Side-chain substitutions in a minibinder for a Cyclobacterium glyoxalase

The target is a glyoxalase from Cyclobacterium: MYPGSMVCLFMNKNLEASRPILPNLAFPKGMSKEESFQNSVIRPVIKMLHDLLAVHFKHYMATKKLEFSQLSEKEKTNFIESSFNKDMAFRSEIRGLVIGHFSTEEFLLYATMQRGINKRINTILKERISSNRQNFVE

The starting minibinder is: DNLSLEELQEIALFELIQLIAEKRRVYAKQANGEPVSDEDMERAQEAFARVMKAFAKVKAKMAELEAAQ

Structure prediction before any mutation:
Amino acid sequence: MYPGSMVCLFMNKNLEASRPILPNLAFPKGMSKEESFQNSVIRPVIKMLHDLLAVHFKHYMATKKLEFSQLSEKEKTNFIESSFNKDMAFRSEIRGLVIGHFSTEEFLLYATMQRGINKRINTILKERISSNRQNFVE
Amino acid sequence: DNLSLEELQEIALFELIQLIAEKRRVYAKQANGEPVSDEDMERAQEAFARVMKAFAKVKAKMAELEAAQ
Repeated sequence: MYPGSMVCLFMNKNLEASRPILPNLAFPKGMSKEESFQNSVIRPVIKMLHDLLAVHFKHYMATKKLEFSQLSEKEKTNFIESSFNKDMAFRSEIRGLVIGHFSTEEFLLYATMQRGINKRINTILKERISSNRQNFVE
Repeated sequence: DNLSLEELQEIALFELIQLIAEKRRVYAKQANGEPVSDEDMERAQEAFARVMKAFAKVKAKMAELEAAQ
């Protein structure tokens, strides 16, 4: 039971109010529960975090002593793939940025289907980083 | 009659989406300087209650399945 239920209901206002409105917020027919959670929660959160994710990835490259601008396009692709596929600390960290912006209610439901949702978060994060690689050159 | 874990998760997700929509209506009014009505707050509160009730059923089902192993 939440004390002062009105206050508790809106305690995540800044996180939730900053999310973009996306066309698939309504519960679509024929969509899996993971896909529905993805479209209603994950994608809006990741879009809201775009600038943070870019800064985070630039910092990550610096910790690897890489100048992303000096990599060929093939090397850029390989580095992004390797980071998301093989660097477990990076994956956990970047996923934590996303999950940390869930409301309490969103996290509670997420926790019941965590494995499937983690896979979708990883996929969408990789897609966003890959599609916006010019943001990491300055 | 006895819903599966997946069915209970789908119901909880449906209620969560309704809650997100109700909260968004309140946030939009606040951002525009419009007063939030008692009815707006009641709808959001009712949607929250439905989410928590649906989640309680998911949690109970998970505990039931774990105990049966």

All structures and binding outcomes here are predicted by computer rather than measured in a lab.

Q: Binder Lys23 to Asn, with Met62 to Tyr: keep or toss, binding-wise?

A: Toss; predicted binding is far worse. In the starting design, Lys23 lies against target Leu9 and Phe10 and forms a salt bridge with target Glu16, while Met62 touches target Thr112. The variant cannot be placed reliably on the target. Short, neutral Asn cannot keep that salt bridge, but either substitution could be responsible. The starting design remains the template, the best design so far and the basis for the next variant.

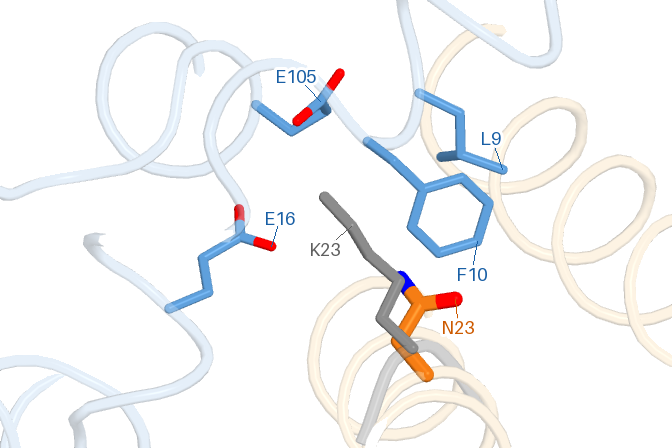
Lys23 to Asn overlaid on the template, with the old side chain gray, the new one orange, and target Leu9, Phe10, Glu16 and Glu105 blue. Dashes in these pictures mark polar contacts in a single prediction; the text goes by what most predictions agree on, which may be fewer bonds.

Q: Does Leu16 to Glu hurt or help the binder's hold on the target?

A: It hurts badly in the prediction. Leu16, on the binder's first helix, rests against target Phe37, Glu105 and Glu106. No dependable complex emerges with Glu, probably because it replaces a hydrophobic contact with a negative charge beside two others.

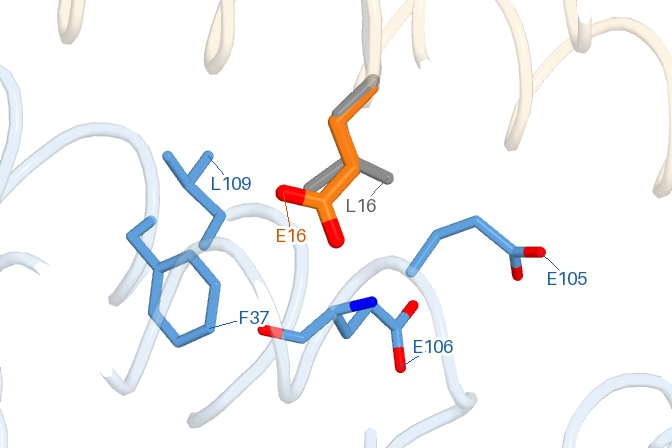
Leu16 to Glu overlaid on the template, with target Phe37, Glu105, Glu106 and Leu109.

Q: Could binder Tyr27 to Trp, with Phe48 to Val, weaken the interaction?

A: Unlikely; it is predicted to stay similar. Trp27 keeps contact with target Glu16 and Ala17 but loses Phe10, Lys13 and the hydrogen bond to Glu16. On the second helix, Phe48 meets target Tyr2, Leu9 and Glu105, whereas Val only grazes the last two. The contacts do not explain why these losses cost so little. The template stays.

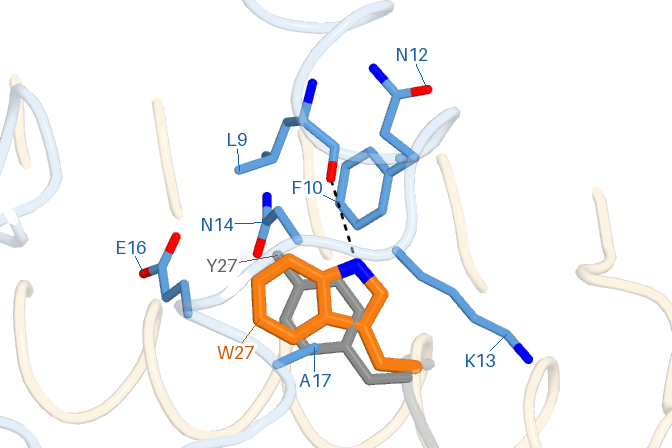
Tyr27 to Trp, with target Phe10, Lys13, Glu16 and Ala17.

Q: How does the variant with Phe48 to Arg and Met62 to Asn fare compared with the template?

A: It is predicted to fare about equally. Arg48 gives up target Tyr2 and Leu9 but forms a salt bridge with target Glu105. Asn62 loses methionine's contact with target Thr112, and binder Lys23 slips off target Phe10. Gains and losses may cancel, and the pair is not carried forward.

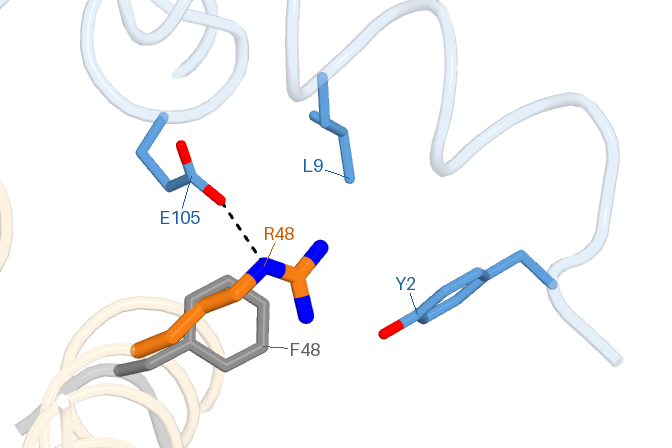
Phe48 to Arg, with target Tyr2, Leu9 and Glu105.

Q: Tell me plainly: do Glu10 to Asp and Leu13 to Ala together help or harm the binder?

A: They harm predicted binding severely, leaving no credible bound arrangement. Glu10 only brushes target Phe27 and Lys33, but Leu13 nestles among target Phe27, Lys33, Ser36, Phe37 and Leu109. Shrinking that leucine is the likelier cause, although the two substitutions are not separated.

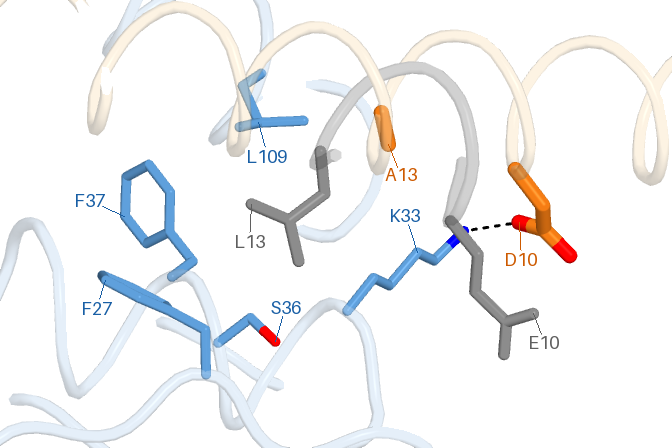
Leu13 to Ala and Glu10 to Asp, with target Phe27, Lys33, Ser36, Phe37 and Leu109.

Q: How would Met52 to Tyr change the binder's engagement with the target?

A: It weakens modelled engagement. Met52, on the second helix, makes only glancing contact with target Glu105 and Leu108. With Tyr, the binder's placement becomes uncertain. Perhaps a rigid ring cannot fit where flexible methionine can.

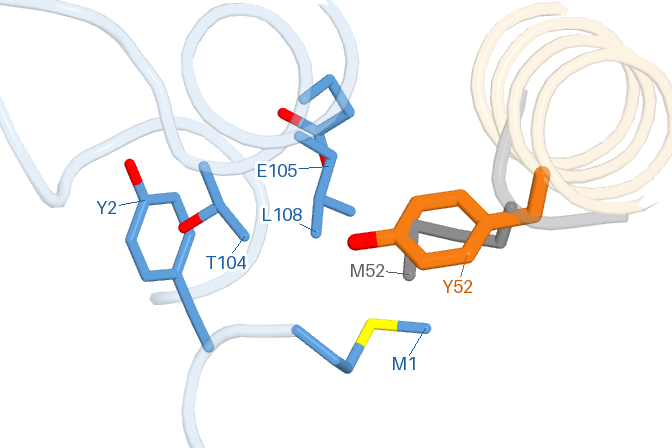
Met52 to Tyr, with target Tyr2, Thr104, Glu105 and Leu108.

Q: Binder Ile17 to Tyr: keep or toss?

A: Toss; computed binding worsens. Ile17, midway along the first helix, touches target Leu25, Phe27 and Ser40, and the variant has no well-defined position on the target. This largely hydrophobic spot may have too little room for an aromatic ring.

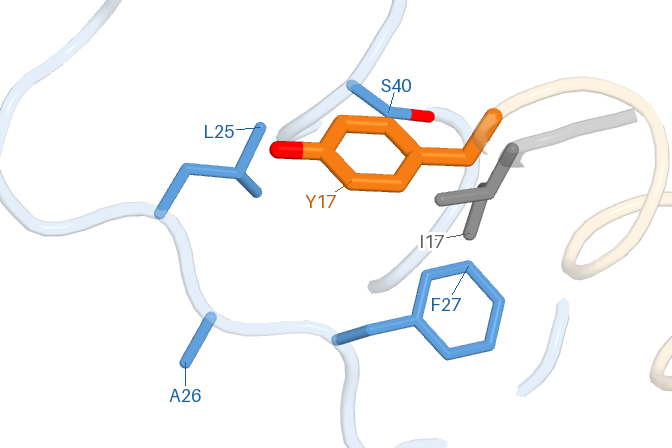
Ile17 to Tyr, with target Leu25, Ala26, Phe27 and Ser40.

Q: Does Leu13 to Tyr hurt or help the binder?

A: It hurts predicted binding greatly, and no trustworthy complex results. Leu13 is already hemmed in by target Phe27, Lys33, Ser36, Phe37 and Leu109, so a bigger side chain with a polar tip probably overfills the space.

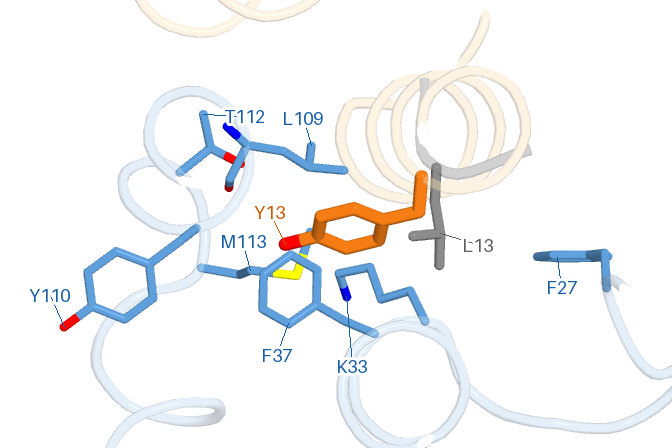
Leu13 to Tyr overlaid on the template, with target Phe27, Lys33, Phe37, Leu109 and Met113.

Q: Could binder Phe48 to Arg, on its own, weaken the interaction?

A: Unlikely; it is predicted to strengthen it. Arg48 loses target Tyr2 but still lies along Leu9 and Glu105, adding a salt bridge to the latter. Arginine seems to suit this mixed surface, offering a carbon stem for packing and a positive tip for the acid. This variant becomes the template. Since the same substitution brings no gain alongside Met62 to Asn, losing that methionine probably carries a cost.

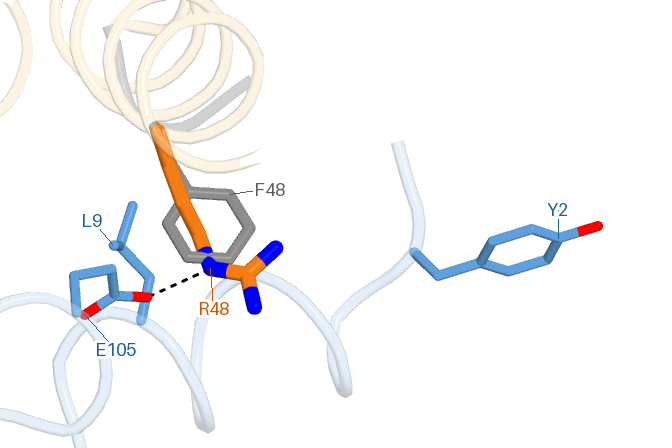
Phe48 to Arg, with target Tyr2, Leu9 and Glu105.

Q: How does the binder's Leu13 to Val variant compare with the template?

A: It fares better in the prediction. Of leucine's target partners, Val13 keeps only Ser36, and it picks up Met113. Elsewhere, binder Glu6 gains a salt bridge with target Lys33, and binder Phe55 reaches target Leu109. A somewhat smaller hydrophobic side chain may let both helices settle more comfortably. Val13 joins Arg48 in the template.

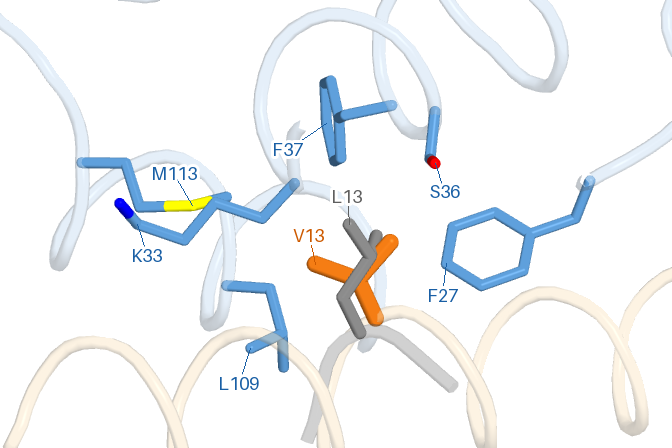
Leu13 to Val, with target Phe27, Lys33, Ser36, Phe37, Leu109 and Met113.

Q: Plainly, do Val13 to Gly and Ile17 to Leu help or harm the binder?

A: They do great harm to predicted binding. In the template, Val13 touches target Ser36 and Met113, and Ile17 touches target Phe27 and Ser40. The variant finds no convincing fit. Glycine removes the side chain and tends to destabilize helices, making it the main suspect, though Leu17 may contribute.

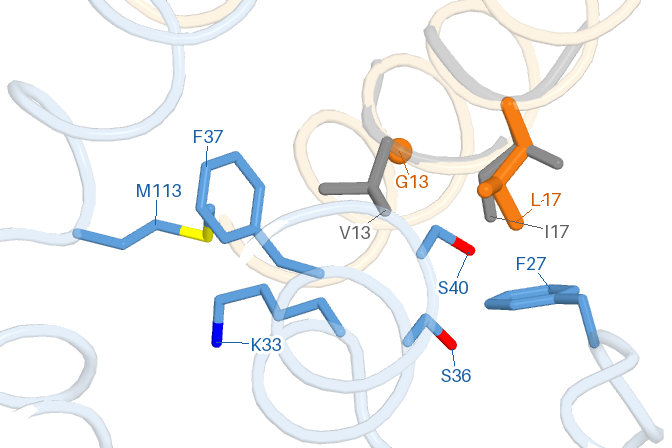
Val13 to Gly and Ile17 to Leu overlaid on the template, with target Phe27, Ser36, Ser40 and Met113.

Q: How would Ile17 to Phe, with Met41 to Phe, change the binder's engagement?

A: The pair is expected to weaken it. Phe17 keeps target Phe27 and trades Ser40 for Leu25, while binder Ile20 takes over the Ser40 contact. Phe41 keeps target Met6 but loses Phe10. As with Tyr17, a ring may fit poorly, but Phe41 could share the blame.

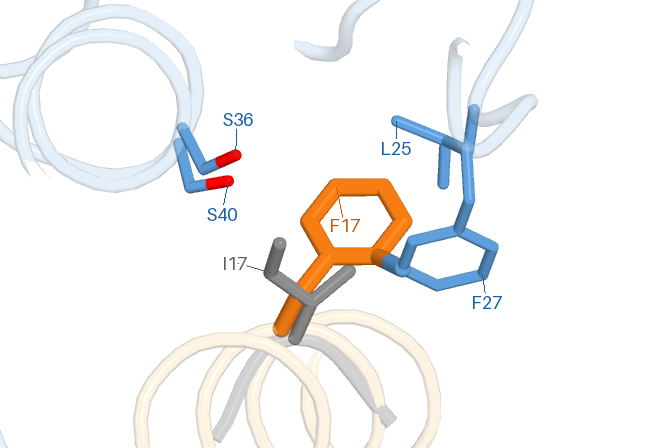
Ile17 to Phe, with target Leu25, Phe27, Ser36 and Ser40.

Q: Could binder Leu16 to Pro weaken the interaction?

A: Yes, it is predicted to weaken it sharply, with no reliable binding geometry left. Proline lacks the backbone hydrogen a helix needs, so it probably distorts the first helix as well as removing leucine's contacts with target Phe37, Glu105 and Glu106.

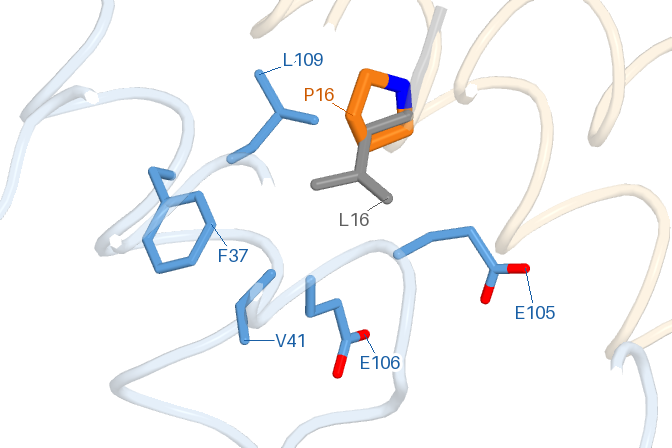
Leu16 to Pro overlaid on the template, with target Phe37, Val41, Glu105, Glu106 and Leu109.

Q: Binder Lys23 to His, with Tyr27 to Ile: keep or toss?

A: Toss; modelled binding is far worse, and the binder's position is unresolved. Both original residues touch target Phe10 and hold target Glu16, Lys23 by a salt bridge and Tyr27 by a hydrogen bond. Lys23 also hydrogen-bonds to the backbone of target Leu9. His is shorter and mostly neutral, and Ile has no hydroxyl, so together they probably release Glu16.

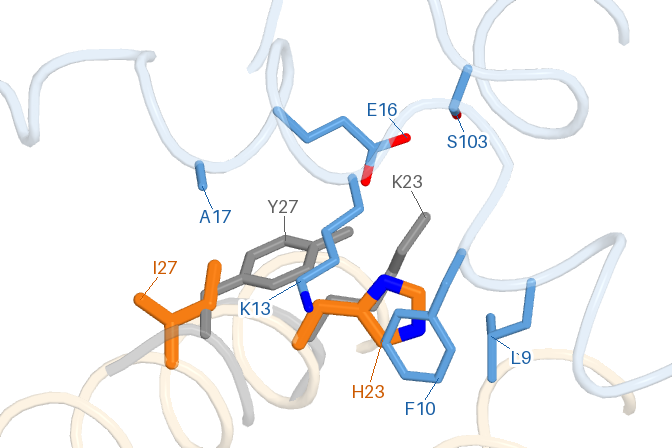
Lys23 to His and Tyr27 to Ile overlaid on the template, with target Leu9, Phe10, Lys13, Glu16 and Ala17.

Q: Do Glu6 to Asp and Phe14 to Lys hurt or help the binder?

A: They help predicted binding. Asp6 preserves the salt bridge with target Lys33, while Lys14 gives up phenylalanine's contact with target Phe27 and finds no lasting partner. The contacts do not explain the gain, and neither substitution can be credited alone. Both enter the template.

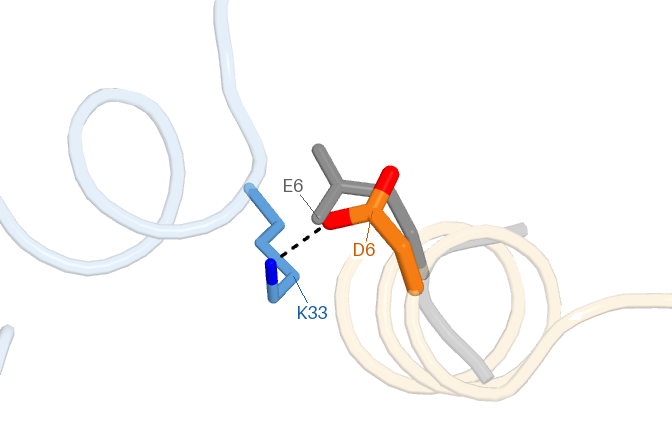
Glu6 to Asp, with target Lys33.

Q: How does the variant with Gln30 to Asp and Gln45 to Trp fare compared with the template?

A: About equally, by prediction. Asp30 turns a faint contact with target Lys13 into a salt bridge, and Trp45 keeps target Met6 while adding Leu9. These extra contacts may be too exposed to water to add much. Neither substitution is kept.

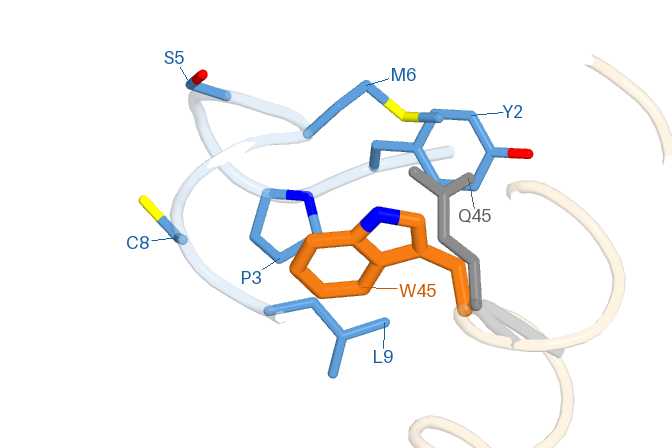
Gln45 to Trp, with target Tyr2, Met6 and Leu9.

Q: Tell me plainly: do Val26 to Ile and Phe55 to Ile help or harm the binder?

A: They help, according to the prediction. Ile26 meets target Met11 in place of Phe10, and Ile55 keeps target Leu108 and Leu109 but drops Thr112. Binder Val13 gains target Leu109, while binder Ile17 loses target Ser40 and binder Lys23 loses target Leu9. These scattered shifts suggest a resettled interface, which either substitution could cause. Both are kept.

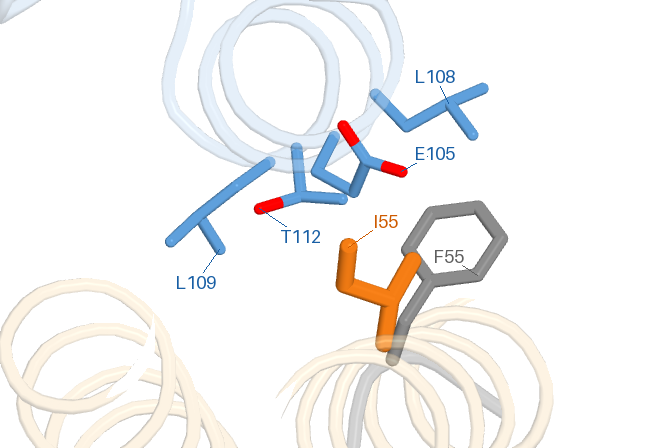
Phe55 to Ile, with target Glu105, Leu108, Leu109 and Thr112.

That variant is the best overall and is predicted to bind far better than the start. It carries Asp6, Val13, Lys14, Ile26, Arg48 and Ile55: DNLSLDELQEIAVKELIQLIAEKRRIYAKQANGEPVSDEDMERAQEARARVMKAIAKVKAKMAELEAAQ

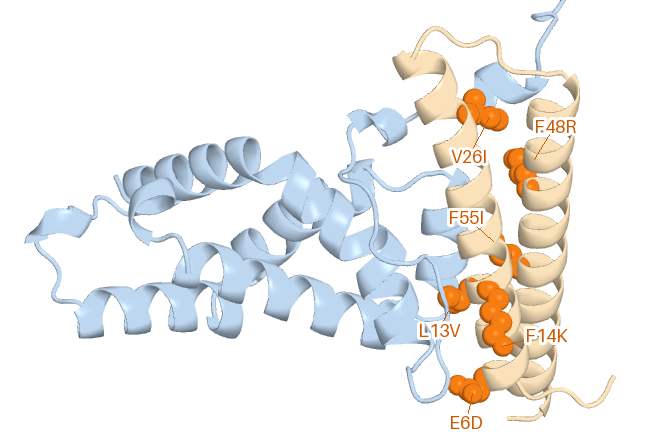
The final complex, with the target pale blue, the binder pale orange and the side chains that differ from the start as orange spheres.

For this target, the predictions favor a binder with medium-sized aliphatic side chains at the center: Val13 against target Phe27, Leu109 and Met113, Leu16 against target Phe37 and Leu109, and Ile17 against target Leu25. On the binder's second helix, Met52 and Ile55 cover target Leu108, and Met62 appears worth keeping against target Thr112.

Around that center, they favor complementary charges: binder Arg48 with target Glu105, binder Lys23 with target Glu16, and an acid at binder position 6 with target Lys33. Binder Ile26 and Tyr27 add packing on target Met11, though Ile26, like Asp6, Lys14 and Ile55, is supported only as part of a pair.

They argue against aromatic rings at binder positions 13, 17 and 52, and against Glu or Pro at 16. With less certainty, because the evidence comes from paired substitutions, they also disfavor shrinking position 13 below valine or giving up the positive charge at 23.